The target is DNA-binding protein HU 1 from Acidobacteriota.

Target sequence: MSKTAKPETLGIPELAAALADANDLTKARAKAILDGLRDEIVNALLADKRVNMFGLGTFEVRATKEKMGRNPKTGESIKIPAGRKAVFKAAKGLKDQL

Starting binder sequence: SPAFEFEMPLPGPGGDADMSYEELAQNYRDNIDELRELLEQDGLSDDERVMIALLIEIAKAFLRRVEAEIEADQ

In silico complex, binder last:
Amino acid sequence: MSKTAKPETLGIPELAAALADANDLTKARAKAILDGLRDEIVNALLADKRVNMFGLGTFEVRATKEKMGRNPKTGESIKIPAGRKAVFKAAKGLKDQL
Amino acid sequence: SPAFEFEMPLPGPGGDADMSYEELAQNYRDNIDELRELLEQDGLSDDERVMIALLIEIAKAFLRRVEAEIEADQ
């Protein structure tokens, strides 16, 4: 199956297990807490709010890059925002810490 | 020093006005596939893996919201 030495994989299920162990929770309860965190981040983004997760990065909302089009009636180049995007920016010092 | 950035369209009101719900759903599926492939690369730090896993979960949440809208229009 896994053909290599098992690298440490830290997906959401593995995080839930680690948090459960560290906090005397069941894995199911730890997963429910992580699901709640995800949902709160999603809700904040939908409300145009910024979420700063110190040490990891920032989620924010930005207008979709405008497409350069031409108004066929005036001939002017126009910027038409296509919508909004959720953008994650990793913290600057995420990799380098000694 | 450029930081890692990742973008996804927002679903729902005030989201991408030029994308249909079906186009949004496909975009989120593509985002999830890209992030899963990225997650399988060697050399990722633990923090990078956590970050990518969280992005996958957020993309899944956006996808579920859009799929619910498609189903509600049935």
């Amino acid at each position: 199956m896994s053909k290599t030495a098992k690298p440490e994989t830290l997906g959401i299920p593995e995080l839930a297990a680690a948090l459960a162990d560290a906090n005397d929770l069941t894995k199911a309860r730890a997963k429910a807490i992580l699901d709640g965190l995800r949902d709160e981040i999603v809700n904040a983004l939908l409300a145009d709010k910024r979420v700063n997760m110190f040490g990891l990065g920032t989620f924010e909302v930005r207008a979709t890059k405008e497409k350069m089009g031409r108004n066929p009636k005036t001939g002017e180049s126009i910027k038409i925002p296509a919508g909004r995007k959720a953008v994650f920016k990793a913290a600057k010092g995420l990799k380098d810490q000694l | 020093s450029p930081a890692f950035e990742f973008e996804m369209p927002l679903p729902g009101p005030g989201g991408d006005a030029d994308m249909s719900y079906e186009e949004l759903a496909q975009n989120y599926r593509d985002n999830i596939d890209e992030l899963r492939e990225l997650l399988e690369q060697d050399g990722l730090s633990d923090d990078e893996r956590v970050m990518i896993a969280l992005l996958i979960e957020i993309a899944k949440a956006f996808l579920r919201r859009v799929e619910a809208e498609i189903e509600a229009d049935q």

All structures and effects on binding described here are computed, and none has been measured in the laboratory.

## Candidate 1: position 18

The first mutation is D to N at position 18, in a binder loop, where the aspartate only grazes target A82. Predicted binding is essentially unchanged, and the starting design remains the template, the best design so far and the basis for the next candidate. N18 rests against target P81 and binder D16 reaches target G83, but these peripheral contacts appear to add little.

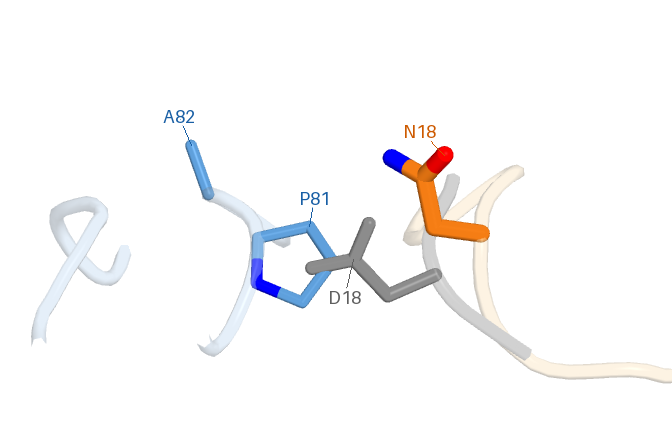
D to N at position 18 near target P81 and A82, with the old side chain in gray, the new one in orange and target residues in blue. Throughout, dashed lines are the polar contacts of just the one model drawn; the discussion ignores those that don't recur across predictions.

## Candidate 2: position 61

Candidate 2 changes A to V at position 61 of the binder's second helix, where alanine makes marginal contact with target R38 and V42. The predicted effect is negative, so the template stays. Valine sits more fully against both residues and binder M51 gains target L56, but binder L54 loses target I41. The extra bulk may shift the helix out of its preferred seat.

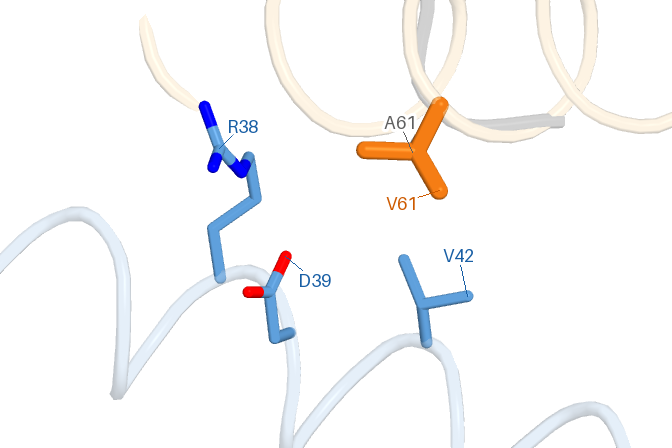
A to V at position 61, with target R38, D39 and V42.

## Candidate 3: positions 51 and 61

Two mutations in the second helix are combined: M to R at position 51 and A to L at position 61. M51 lies against target F88, A90 and L94, while A61 brushes target R38 and V42. Predicted binding is sharply reduced, and the pair is dropped. No reliable complex emerges. A charge in a hydrophobic patch and crowding at position 61 are both plausible causes, and this candidate cannot separate them.

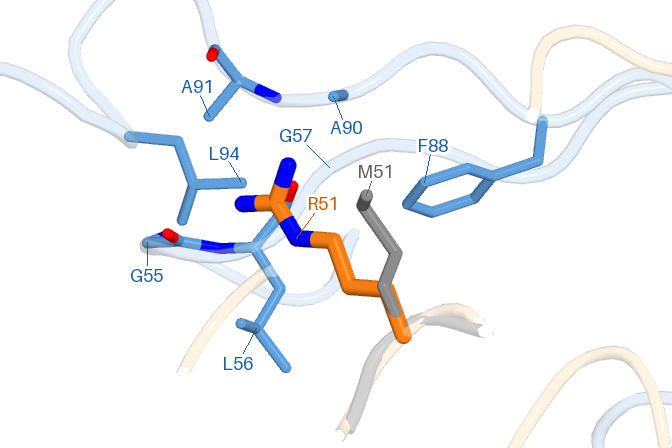
M to R at position 51, laid onto the template's pose, with target L56, F88, A90 and L94 among the residues drawn.

## Candidate 4: position 10

The mutation is L to I at position 10, in the loop after the binder's strand. Leucine contacts target L45, V61, R84, K85 and A86 and forms a backbone hydrogen bond with R84. The change is predicted to weaken binding and is not kept. Isoleucine preserves all of this except the contact with L45. Because it branches closer to the backbone, it probably fills the site less well.

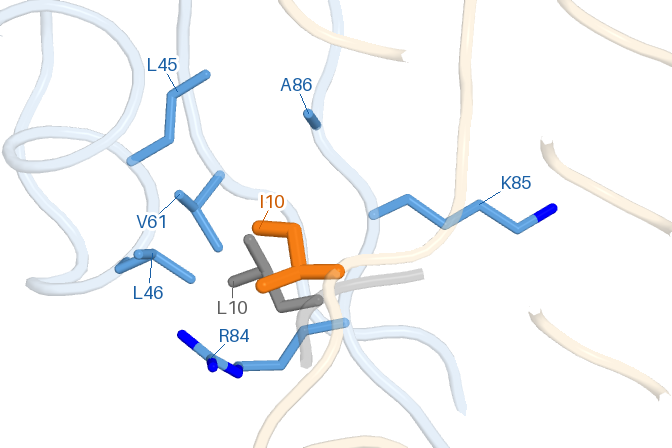
L to I at position 10, with target L45, L46, V61, R84, K85 and A86.

## Candidate 5: position 62

Candidate 5 substitutes F to V at position 62, where the second helix sets an aromatic ring against target V42 and A86. This is predicted to destabilize the complex severely, and F62 stays. The binder can no longer be placed with confidence. Valine is hydrophobic but much smaller, and it likely leaves a gap between the target's helix and strand.

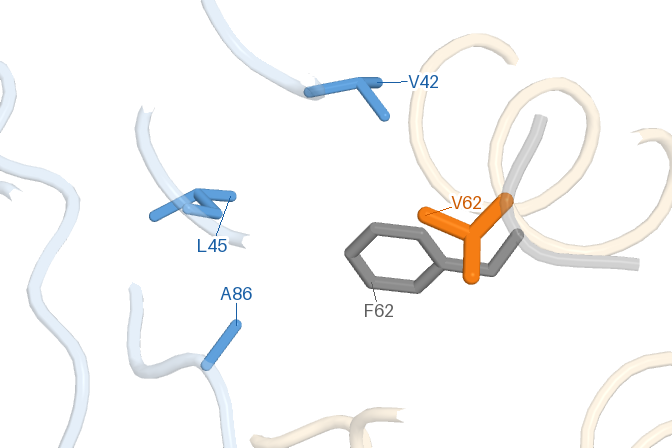
F to V at position 62, with target V42, L45 and A86.

## Candidate 6: position 49

Next is R to K at position 49, in the second helix. Arginine lies along target L10 and hydrogen-bonds to the backbone of target E8. Predicted binding is about the same, and the template is retained. Lysine keeps the L10 contact without the hydrogen bond, while binder F4 and E48 pick up target L98 and Q97, respectively. Either the bond matters little or these gains offset it.

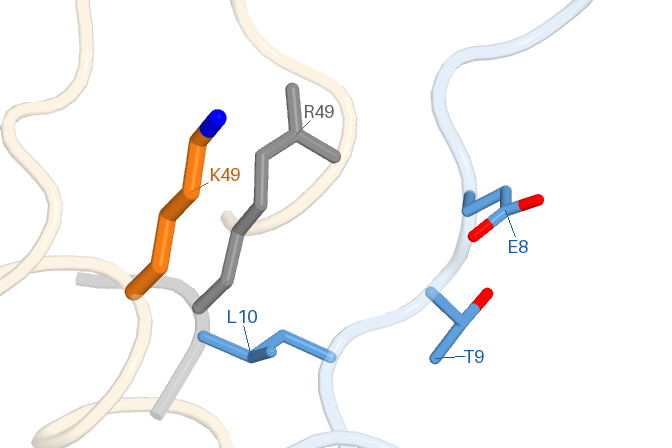
R to K at position 49, with target E8, T9 and L10.

## Candidate 7: positions 18 and 57

This candidate pairs D to N at position 18 with E to D at position 57. D18 is at the fringe of target A82. E57, in the second helix, contacts target I12 and forms a salt bridge with target R38, close to the like charge of target D35. The predicted effect is positive, and the candidate becomes the template.

N18 again meets target P81, and D57 has the same partners as the glutamate. Since the mutation at position 18 is neutral alone, the gain probably comes from D57 or from the combination. The contacts do not explain it, although a shorter side chain may hold the salt bridge with less loss of flexibility.

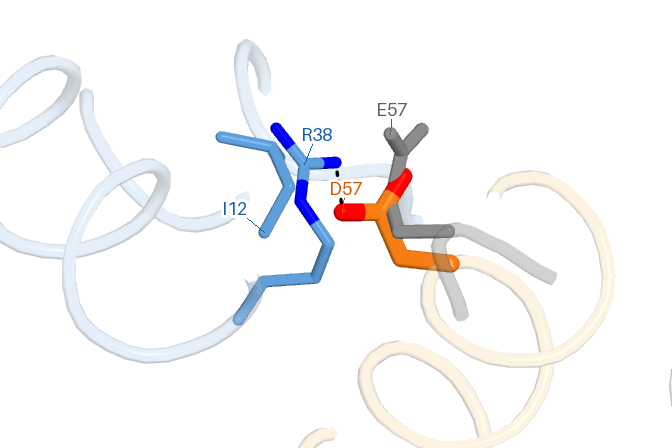
E to D at position 57, with target I12 and R38.

## Candidate 8: position 48

Candidate 8 introduces E to Q at position 48, early in the second helix, where glutamate only skims target L94 and Q97. The mutation is predicted to strengthen binding and joins the template. Q48 hydrogen-bonds to the backbone of target L94 and lies against target L98. The likely reason is that an amide can donate a hydrogen bond to a backbone carbonyl, which a charged carboxylate cannot.

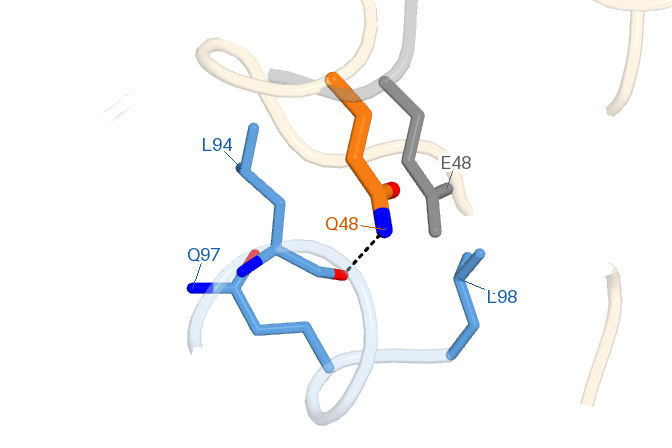
E to Q at position 48, with target L94, Q97 and L98.

## Candidate 9: positions 54 and 62

The mutations are L to I at position 54 and F to K at position 62, both in the second helix. L54 nestles among target I41, M53 and F59, and F62 covers target V42 and A86. The predicted effect is strongly negative, and neither is adopted. The model finds no dependable arrangement for the complex. Losing the ring could suffice, as candidate 5 suggests, so the cost of isoleucine at position 54 remains unknown.

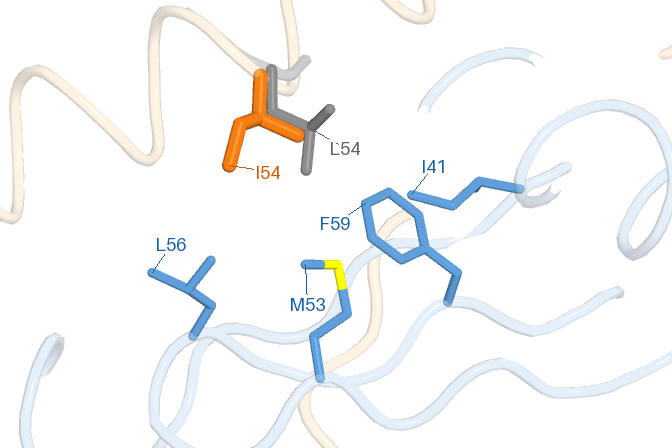
L to I at position 54, laid onto the template's pose, with target I41, M53, L56 and F59.

## Candidate 10: position 4

Candidate 10 changes F to L at position 4, in the binder's strand. Phenylalanine touches target A90 and L98 and makes a backbone hydrogen bond with A90. Predicted binding is reduced, leaving the template as it is. Leucine keeps both interactions with A90 but loses L98, and binder F62 parts from target A86. The larger ring seems necessary to reach the target's C-terminal end.

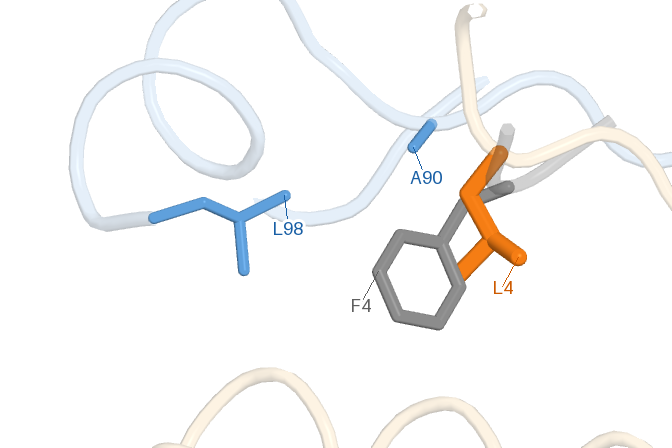
F to L at position 4, with target A90 and L98.

## Candidate 11: position 65

The mutation is R to T at position 65, late in the second helix, where arginine lies across target L46. It is predicted to destabilize the complex and is discarded. Threonine makes no lasting contact with the target, and a new backbone hydrogen bond from binder G14 to target R84 does not compensate. Arginine's long aliphatic stem probably covers L46 in a way that a short side chain cannot.

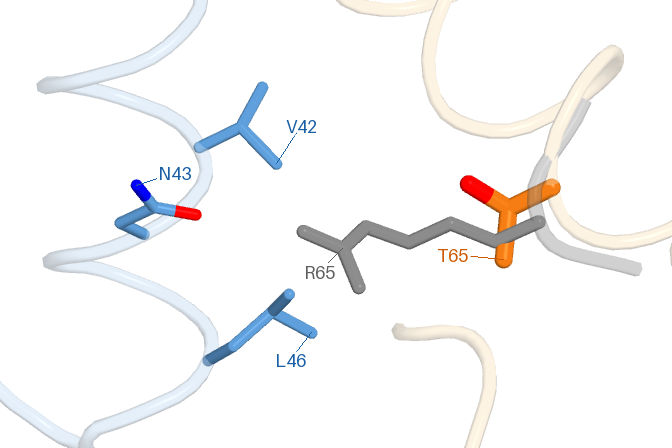
R to T at position 65, with target V42, N43 and L46.

## Candidate 12: positions 1 and 11

Two loop residues change together: S to E at position 1 and P to Y at position 11. S1 hardly meets target K95, whereas P11 sits against target L46. The pair is predicted to weaken binding greatly, so the template stands. No credible binding geometry results. Replacing a compact, rigid proline at the interface is the more natural suspect, but neither mutation is tested alone.

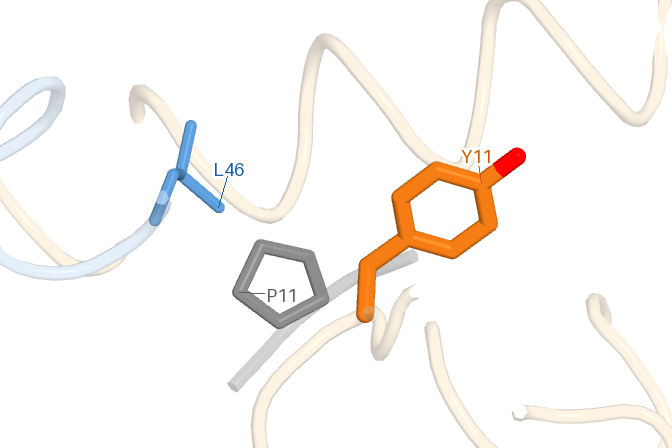
P to Y at position 11, with target L46.

## Candidate 13: positions 40 and 61

Candidate 13 combines E to V at position 40 with A to R at position 61. E40, in the first helix, has no persistent target contact, and A61 lightly touches target R38 and V42. The predicted effect is negative, and both mutations are set aside.

V40 also stays clear of the target. R61 contacts target R38 and V42 and forms a salt bridge with target D39, but brings its charge close to that of R38. Binder L54 loses target I41 and F59, and binder F62 loses target A86. The resemblance to candidate 2 suggests that bulk at position 61 disturbs neighboring packing, though V40 may contribute.

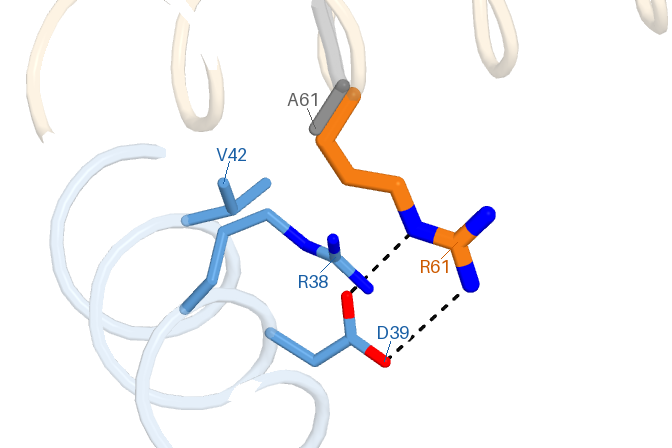
A to R at position 61, with target R38, D39 and V42.

## Candidate 14: position 58

The next mutation is I to M at position 58, where the second helix presses against target I41 and F59. Predicted binding is greatly reduced, and isoleucine is retained. Methionine keeps both contacts and adds target V42, and binder G14 gains a backbone hydrogen bond to target R84. However, binder Q48 loses its bond to target L94. These changes do not readily explain so large an effect; the site may need a compact, branched shape.

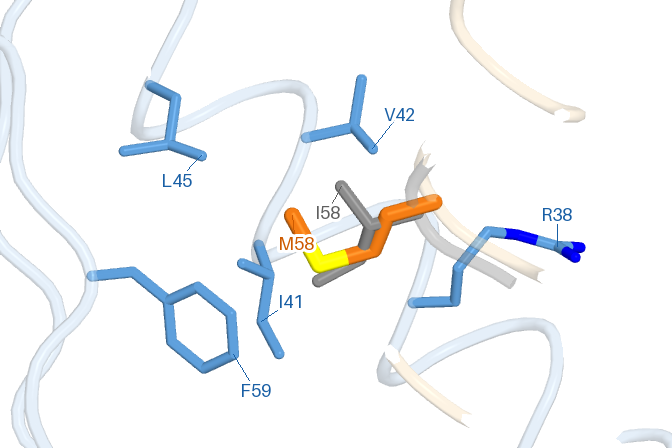
I to M at position 58, with target R38, I41, V42, L45 and F59.

## Candidate 15: positions 49 and 57

This candidate carries R to P at position 49 and D to V at position 57. R49 contacts target L10, while D57 touches target I12 and pairs with target R38 near target D35. Together they are predicted to destabilize the complex severely, and the template is kept. The binder's placement becomes uncertain. Proline may distort the second helix and valine cannot form the salt bridge, so either could be responsible.

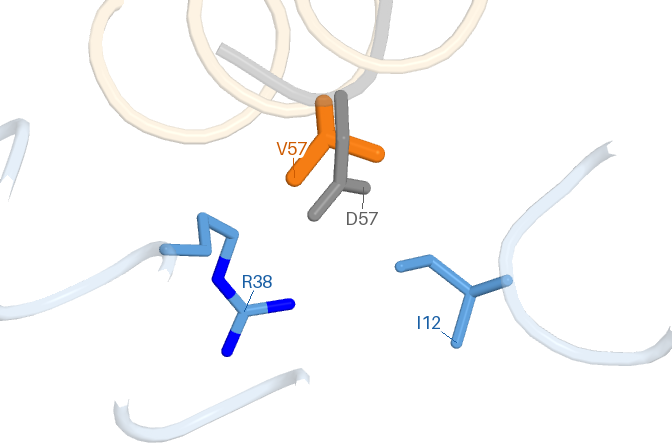
D to V at position 57, with target I12 and R38.

## Candidate 16: position 8

Candidate 16 changes M to W at position 8, in the binder's strand, where methionine contributes only a backbone hydrogen bond with target A86. Predicted binding is improved, and this candidate becomes the template.

Tryptophan keeps the bond and packs against target L45, F59 and A86, probably filling hydrophobic space that methionine leaves unused. Binder P11 gains a backbone hydrogen bond to target R84, binder V50 reaches target L10, and binder F62 trades target A86 for L45. Contacts from binder N18 to target P81 and from binder L54 to target F59 are lost.

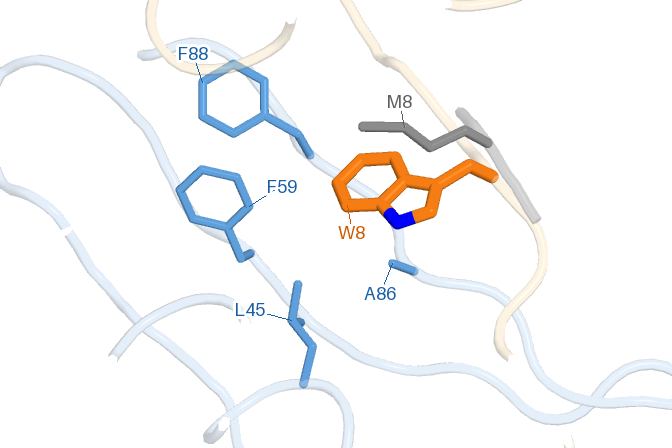
M to W at position 8, with target L45, F59, A86 and F88.

## The final design

Candidate 16 is the best design overall, carrying W8, N18, Q48 and D57. Its interface is modelled with confidence, and its predicted binding is much improved over the start.

Final binder sequence: SPAFEFEWPLPGPGGDANMSYEELAQNYRDNIDELRELLEQDGLSDDQRVMIALLIDIAKAFLRRVEAEIEADQ

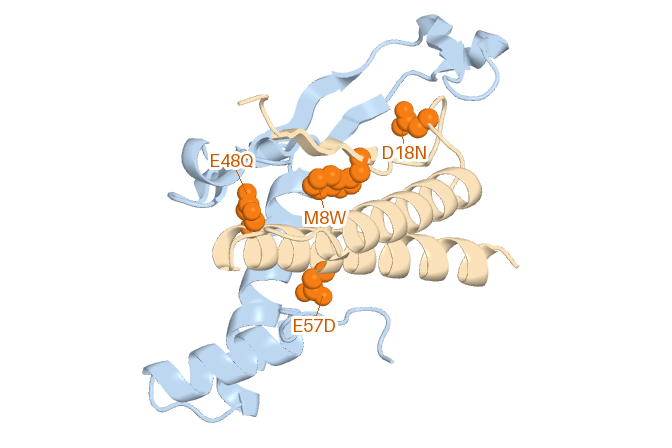
The final complex, with the target in pale blue, the binder in pale orange and side chains that differ from the start as orange spheres.

## What the predictions favor

The predictions favor a binder strand and adjoining loop that hydrogen-bond along the target backbone at R84, A86, F88 and A90. Large aromatics suit binder positions 4 and 8, reaching target L98 and the L45/F59 site, respectively. Leucine is preferred to isoleucine at position 10.

The binder's second helix covers the target's hydrophobic surface with M51, L54, L55, I58 and F62, and single mutations support isoleucine at 58 and a large ring at 62 most strongly. At the edges, the predictions favor an amide at binder position 48 for the target L94 backbone, aspartate at 57 for target R38, and a long side chain at 65 over target L46. Binder positions 18 and 49 tolerate the conservative changes tried.

They disfavor enlarging binder A61 or shrinking F4, F62 or R65. Charges at binder positions 51 and 62, proline at 49, valine at 57 and replacement of P11 also look risky, although that evidence comes only from paired mutations.